# Minibinder mutations against a YCII-like protein

The target is a YCII-like protein from Pseudomonadota.

Target sequence: MYVVSLSYIVPLEEVEPHVPAHMAWLEQSYEAGIFLASGRKVPRTGGVILAQGERAALERCLREDPFAVHNLAAYEITEFVASKTVPGLDALKE

Starting binder sequence: SRREFRRAVIRLMQAYRRKIERASGERRRRLIRAASELLEDYEKIRDEEDQERFLSKFARVLQ

Co-folded model of the target and the binder:
């Protein structure tokens, strides 16, 4: 499994015009089964994505993010093994 | 269904992106501000009732 930390590298005003395209990309990535959860950082400096599957597939998916295409954000990928979960999230266990 | 919701969101967001691309001045600023509100609403969706409310609100903004 992966945690992706997305951080804006430009002022928020430059990011906001691309939010609709980014949301469409998010939904496509959920439909493809790559993303499991995502949300906005607090404070709003970027986002966090919980992802699964092959690392190469994740990297291709992230390169298609409108925020990546327009050089609005930097991405950090942390791979981890979900060895313990709450009931209801057992499918995440590796 | 969740799949139908996702596809509706994709279609509406792509249409909204195109509207922003074609707009300028104050209209463009208003559309961008509305997009930030849509993102906040989207992040609050918890069930099918919220999904329907979001899609209805979004369709009105797109008009």
């Amino acid at each position: 499994m992966y945690v992706v930390s997305l951080s804006y590298i430009v002022p928020l005003e430059e990011v906001e015009p691309h939010v609709p395209a980014h949301m469409a990309w998010l939904e496509q990535s959920y439909e493809a089964g790559i993303f499991l959860a995502s949300g906005r950082k607090v404070p709003r400096t970027g986002g966090v994505i919980l992802a699964q599957g092959e690392r190469a597939a994740l990297e291709r998916c992230l390169r298609e993010d409108p925020f990546a295409v327009h050089n609005l954000a930097a991405y950090e990928i942390t791979e981890f093994v979900a060895s313990k979960t709450v009931p209801g999230l057992d499918a995440l266990k590796e | 269904s969740r799949r139908e919701f996702r596809r509706a969101v994709i279609r509406l967001m792509q249409a909204y992106r195109r509207k922003i691309e074609r707009a300028s001045g104050e209209r463009r600023r208003r559309l961008i501000r509305a997009a930030s509100e849509l993102l906040e609403d989207y992040e609050k969706i918890r069930d099918e009732e919220d999904q329907e409310r979001f899609l209805s609100k979004f369709a009105r903004v797109l008009q």

All structures and binding outcomes described here are computed predictions, not measurements.

## Tyrosine in place of Arg3, lysine in place of Val9

What do these two mutations in the binder's first helix do? The modelled interaction gets weaker, so the starting design remains the current lead. Neither design has a reliable placement on the target, so contacts cannot explain the difference.

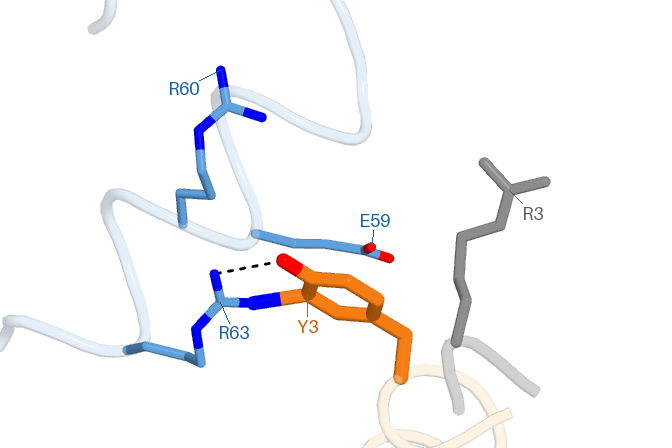
Tyrosine (orange) in place of Arg3 (gray), with target Glu59, Arg60 and Arg63 (blue) and the old binder overlaid on the new pose. Throughout, dashed lines are the polar contacts of just the one model drawn; a bond that most other predictions lack is treated as absent in the text.

## Isoleucine in place of Arg6, histidine in place of Tyr16

What if the first helix gives up a positive charge and takes a smaller ring? The pair is predicted to be harmful. The binder's placement stays uncertain, and neither mutation can be blamed individually.

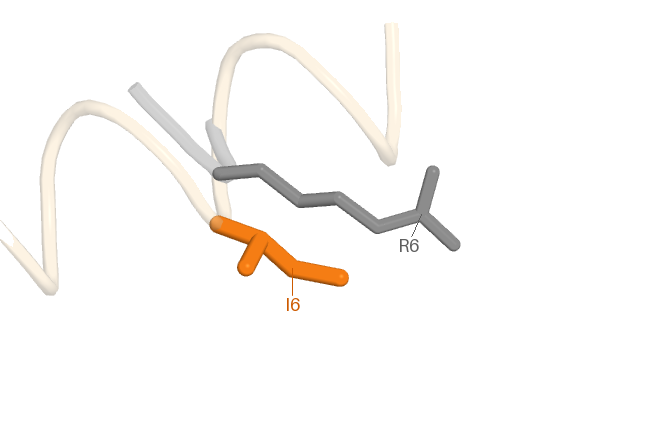
Isoleucine in place of Arg6, with the old binder overlaid on the new pose and no target residue nearby.

## Glutamate in place of Lys44

Does reversing a charge on the second helix matter? Predicted binding is about the same, and the mutation is not kept. Glu44 makes no consistent contact with the target, which may explain the tolerance.

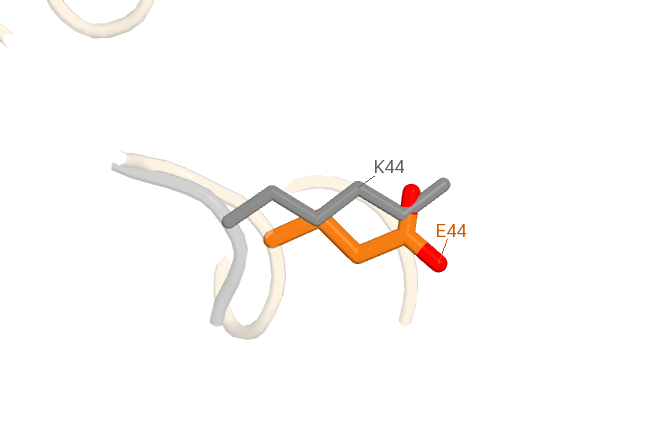
Glutamate in place of Lys44, with no target residue close enough to draw.

## Tryptophan in place of Gln14

How does a large aromatic side chain fare at this first-helix position? It is predicted to be harmless but brings no gain. The binding arrangement remains unresolved, and Gln14 stays.

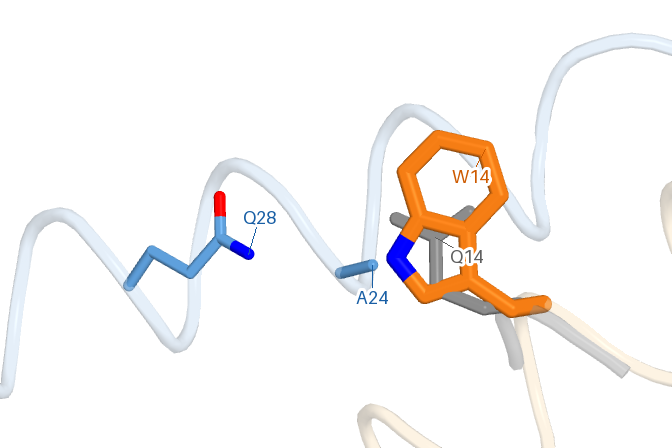
Tryptophan in place of Gln14, with target Ala24 and Gln28.

## Valine in place of Tyr42

What happens when this second-helix residue loses its ring and hydroxyl? The mutation is predicted to weaken binding. Valine lacks tyrosine's reach and side-chain hydrogen bonding, but neither design docks reliably enough to reveal a lost contact.

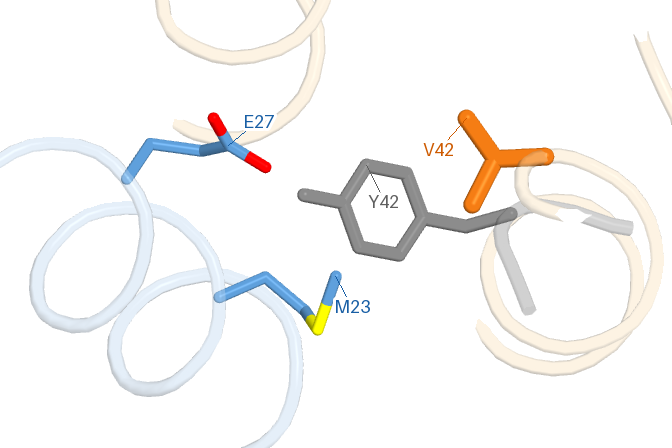
Valine in place of Tyr42, with target Met23 and Glu27.

## Asparagine in place of Val9

Can a polar amide replace this small hydrophobic side chain? The modelled interaction gets weaker. There is no dependable pose to interpret, though asparagine generally suits helices poorly and may unsettle the first one.

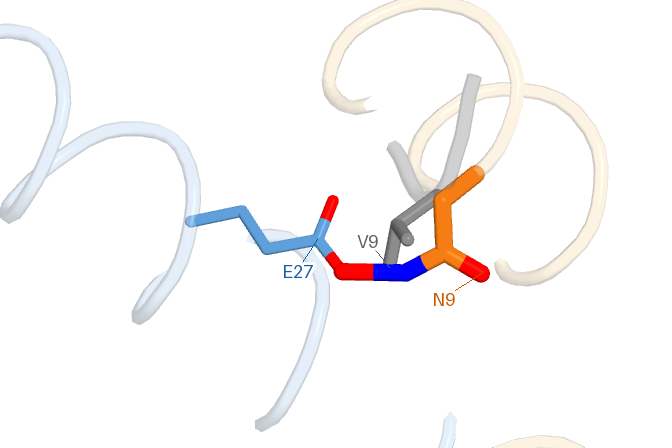
Asparagine in place of Val9, with target Glu27.

## Tyrosine in place of Gln14, phenylalanine in place of Arg28

What comes of adding an aromatic ring to each of the first two helices? Together they are predicted to be harmful, and the starting design still leads. With the docking uncertain, the cause is unknown.

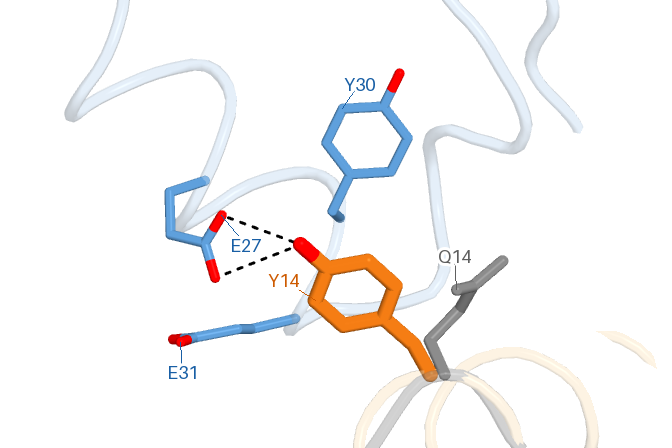
Tyrosine in place of Gln14, with target Glu27, Tyr30 and Glu31 and the old binder overlaid on the new pose.

## Alanine in place of Leu39

What does trimming this second-helix side chain to a methyl group do? The modelled interaction gets much stronger, and this mutant becomes the current lead.

The binder now takes a well-defined position, in which Ala39 only grazes the target's Val19, Met23 and Arg40. Such light contact suggests that the gain comes from removing an obstacle: leucine may be too bulky to let the helices settle against the target.

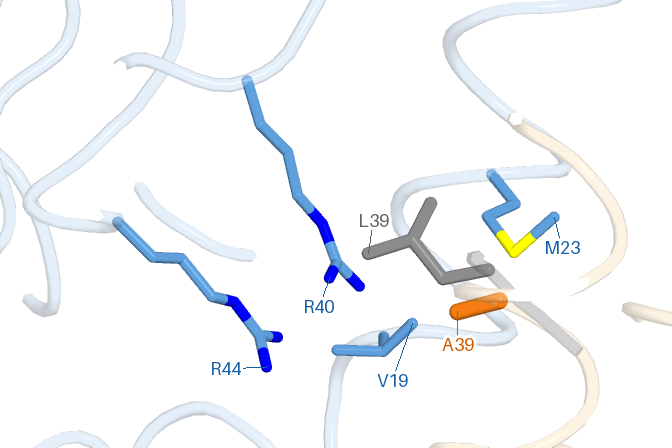
Alanine in place of Leu39, with target Val19, Met23, Arg40 and Arg44.

## Histidine in place of Ile10

Does a polar ring suit this first-helix position? It is predicted to weaken binding greatly. In the current lead, Ile10 rests against the target's Glu27 and Gln28, whereas the mutant has no reliable placement. Even polar residues offer nonpolar carbon stretches, and isoleucine probably fits these better than histidine does.

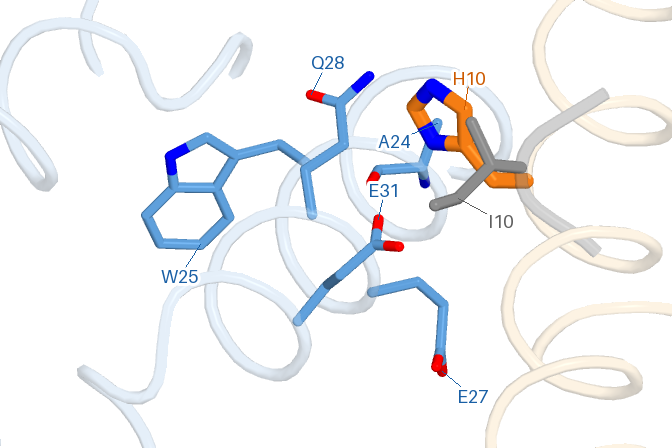
Histidine in place of Ile10, overlaid on the earlier design's pose, with target Ala24, Trp25, Glu27, Gln28 and Glu31.

## Phenylalanine in place of Arg17

What if a rigid ring replaces this flexible, charged side chain on the first helix? The modelled interaction gets much weaker.

Arg17 lies against the target's Ala21, and Phe17 reaches both that residue and target His18. Elsewhere, binder Ile20 gains contact with target Pro17, while binder Glu43 loses its salt bridge to target Arg40. The ring may fit poorly so close to the target helix, despite touching more of it.

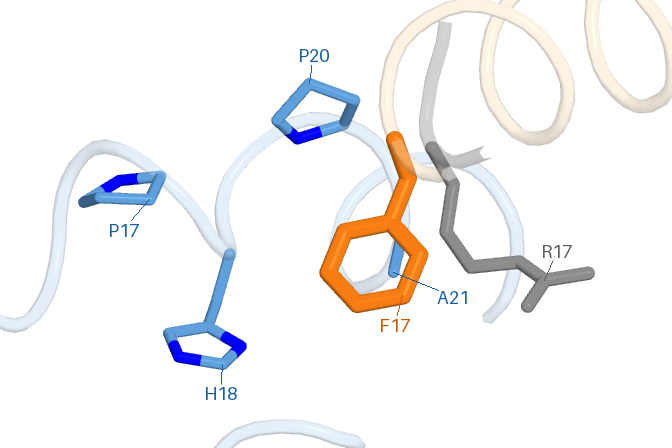
Phenylalanine in place of Arg17, with target Pro17, His18, Pro20 and Ala21.

## Methionine in place of Tyr16, leucine in place of Arg28

How do two nonpolar replacements fare in the first and second helices? The pair is predicted to be very harmful. In the current lead, Tyr16 sits against target Pro20 and Arg28 just brushes target Pro17; the mutant no longer docks reliably. Aromatic rings pack well on proline, so losing tyrosine is a plausible cause, but neither mutation is tested alone.

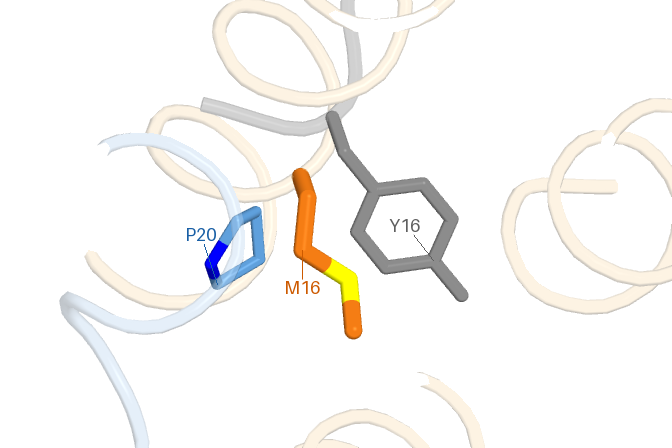
Methionine in place of Tyr16, with target Pro20.

## Glutamate in place of Ala15, alanine in place of Arg17

What follows when the first helix gains an acid and sheds an arginine? The pair is predicted to strengthen binding greatly, and both mutations join Ala39 in the current lead.

Position 15 has no lasting target contact before or after, while Ala17 keeps the contact with target Ala21. Binder Ile20 gains target Pro17, and binder Glu43 loses its salt bridge to target Arg40. Both shifts also occur with Phe17, so they cannot alone explain the opposite outcomes. A small residue at 17 may let the helices fit more closely, but Glu15 could also contribute through charge or helix stability.

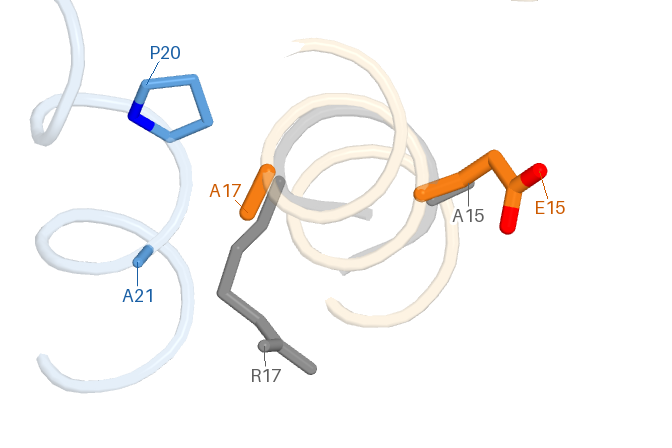
Alanine in place of Arg17 and glutamate in place of Ala15, with target Pro20 and Ala21.

## Aspartate in place of Leu38

Can this second-helix position take a short acid? The mutation is predicted to weaken binding. Leu38 leans on target Met23, but Asp38 finds no steady partner, and binder Ala35 loses contact with target Pro20. A carboxylate is probably a poor match for methionine's nonpolar surface, and it may also disturb the helix.

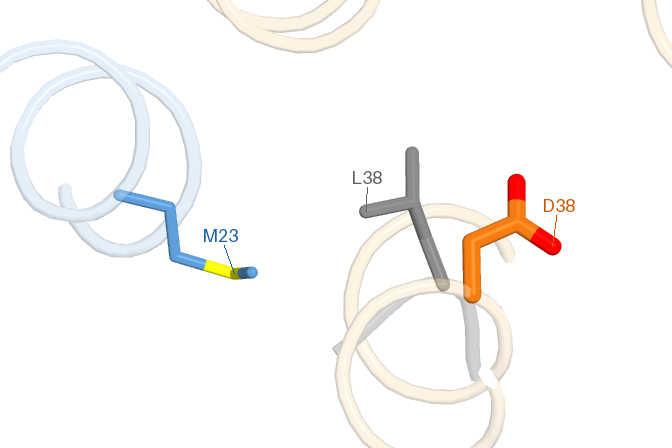
Aspartate in place of Leu38, with target Met23.

## Alanine in place of Ser36

Does this hydroxyl on the second helix matter? Removing it is predicted to be harmless, and the current lead is unchanged. Ser36 only skims target Glu16, and Ala36 has no persistent contact, so that touch seems to contribute little.

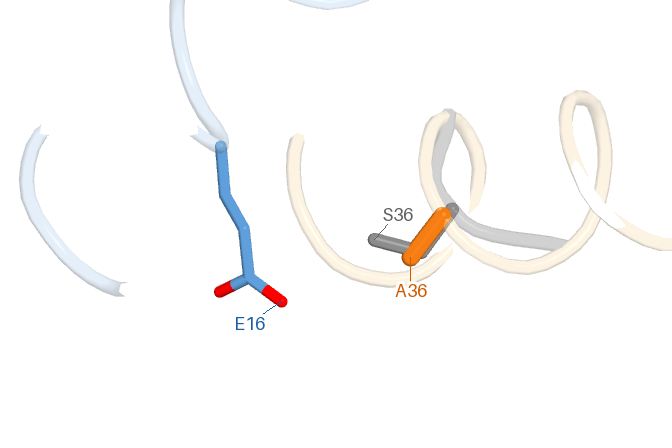
Alanine in place of Ser36, with target Glu16.

## Histidine in place of Ile10, alongside Glu15 and Ala17

Does histidine behave differently in this background? Again the modelled interaction gets much weaker.

This time the pose is interpretable: His10 meets target Ala24 and Glu27, where Ile10 meets target Glu27 and Gln28. Binder Arg3 and Val9 gain contacts with target Glu31 and Glu27, respectively, while binder Ile20 loses target Pro17 and binder Tyr42 loses target Glu27. Histidine appears to shift the interface into a poorer fit.

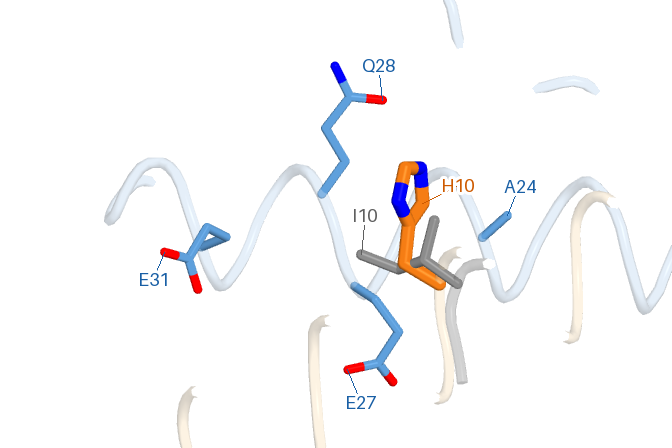
Histidine in place of Ile10, with target Ala24, Glu27, Gln28 and Glu31.

## Leucine in place of Phe58

What does a smaller hydrophobic residue do in the third helix? It is predicted to be helpful, and the mutant becomes the current lead.

Neither side chain consistently touches the target. Binder Val9 gains contact with target Glu27, while binder Leu38 and Ala39 lose theirs with target Met23. Repacking within the binder may adjust its binding helices, but the contacts do not clearly explain the gain.

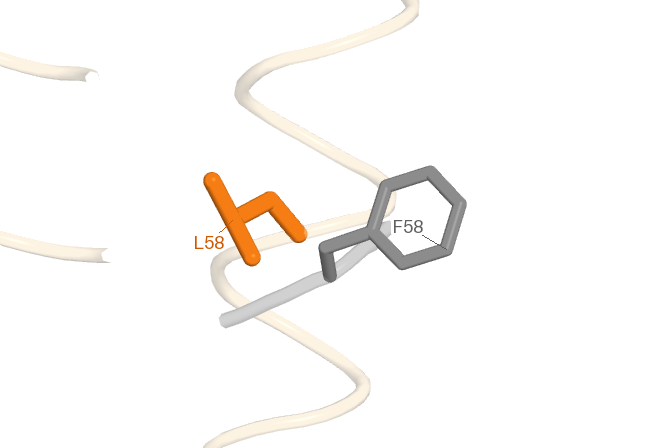
Leucine in place of Phe58, with no target residue close enough to draw.

## Glu15, Ala17, Ala39 and Leu58 together

This last mutant ranks best overall, with a confidently modelled interface and far stronger predicted binding than the starting design.

Final binder sequence: SRREFRRAVIRLMQEYARKIERASGERRRRLIRAASELAEDYEKIRDEEDQERFLSKLARVLQ

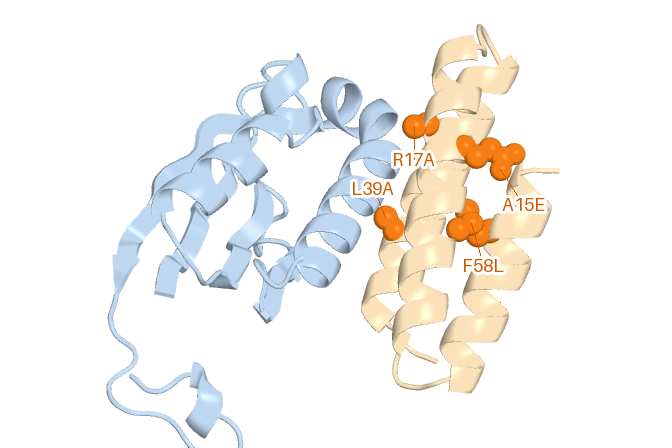
The final complex, with the target pale blue, the binder pale orange and the side chains that differ from the start as orange spheres.

## What this target wants from a binder

The predictions favor two binder helices lying against the target's helical surface from Glu16 to Glu31. Much of the packing is nonpolar. Binder Met13 covers target Pro20, Met23 and Ala24, while binder Tyr16, Ile20, Ile32 and Ala35 gather around target Pro17 and Pro20. Binder Val9 and Ile10 lie against target Glu27, with Ile10 also reaching target Gln28.

Polar contacts complete the modelled interface. Target Glu27 forms a salt bridge with binder Arg6 and a hydrogen bond with binder Tyr42. The salt bridge from binder Glu43 to target Arg40 is present in the final model, although an earlier lead improves while losing it.

The clearest predicted preferences are for a small side chain at binder position 39 and branched, hydrophobic isoleucine at 10. Leucine is favored at 38 and, away from the interface, at 58, as is tyrosine at 42. Arginine at 6, tyrosine at 16 and alanine at 17 fit the contacts, but are tested only in paired mutations. The predictions argue against bulk at 39, phenylalanine at 17, and the polar or charged replacements tried at 9, 10 and 38.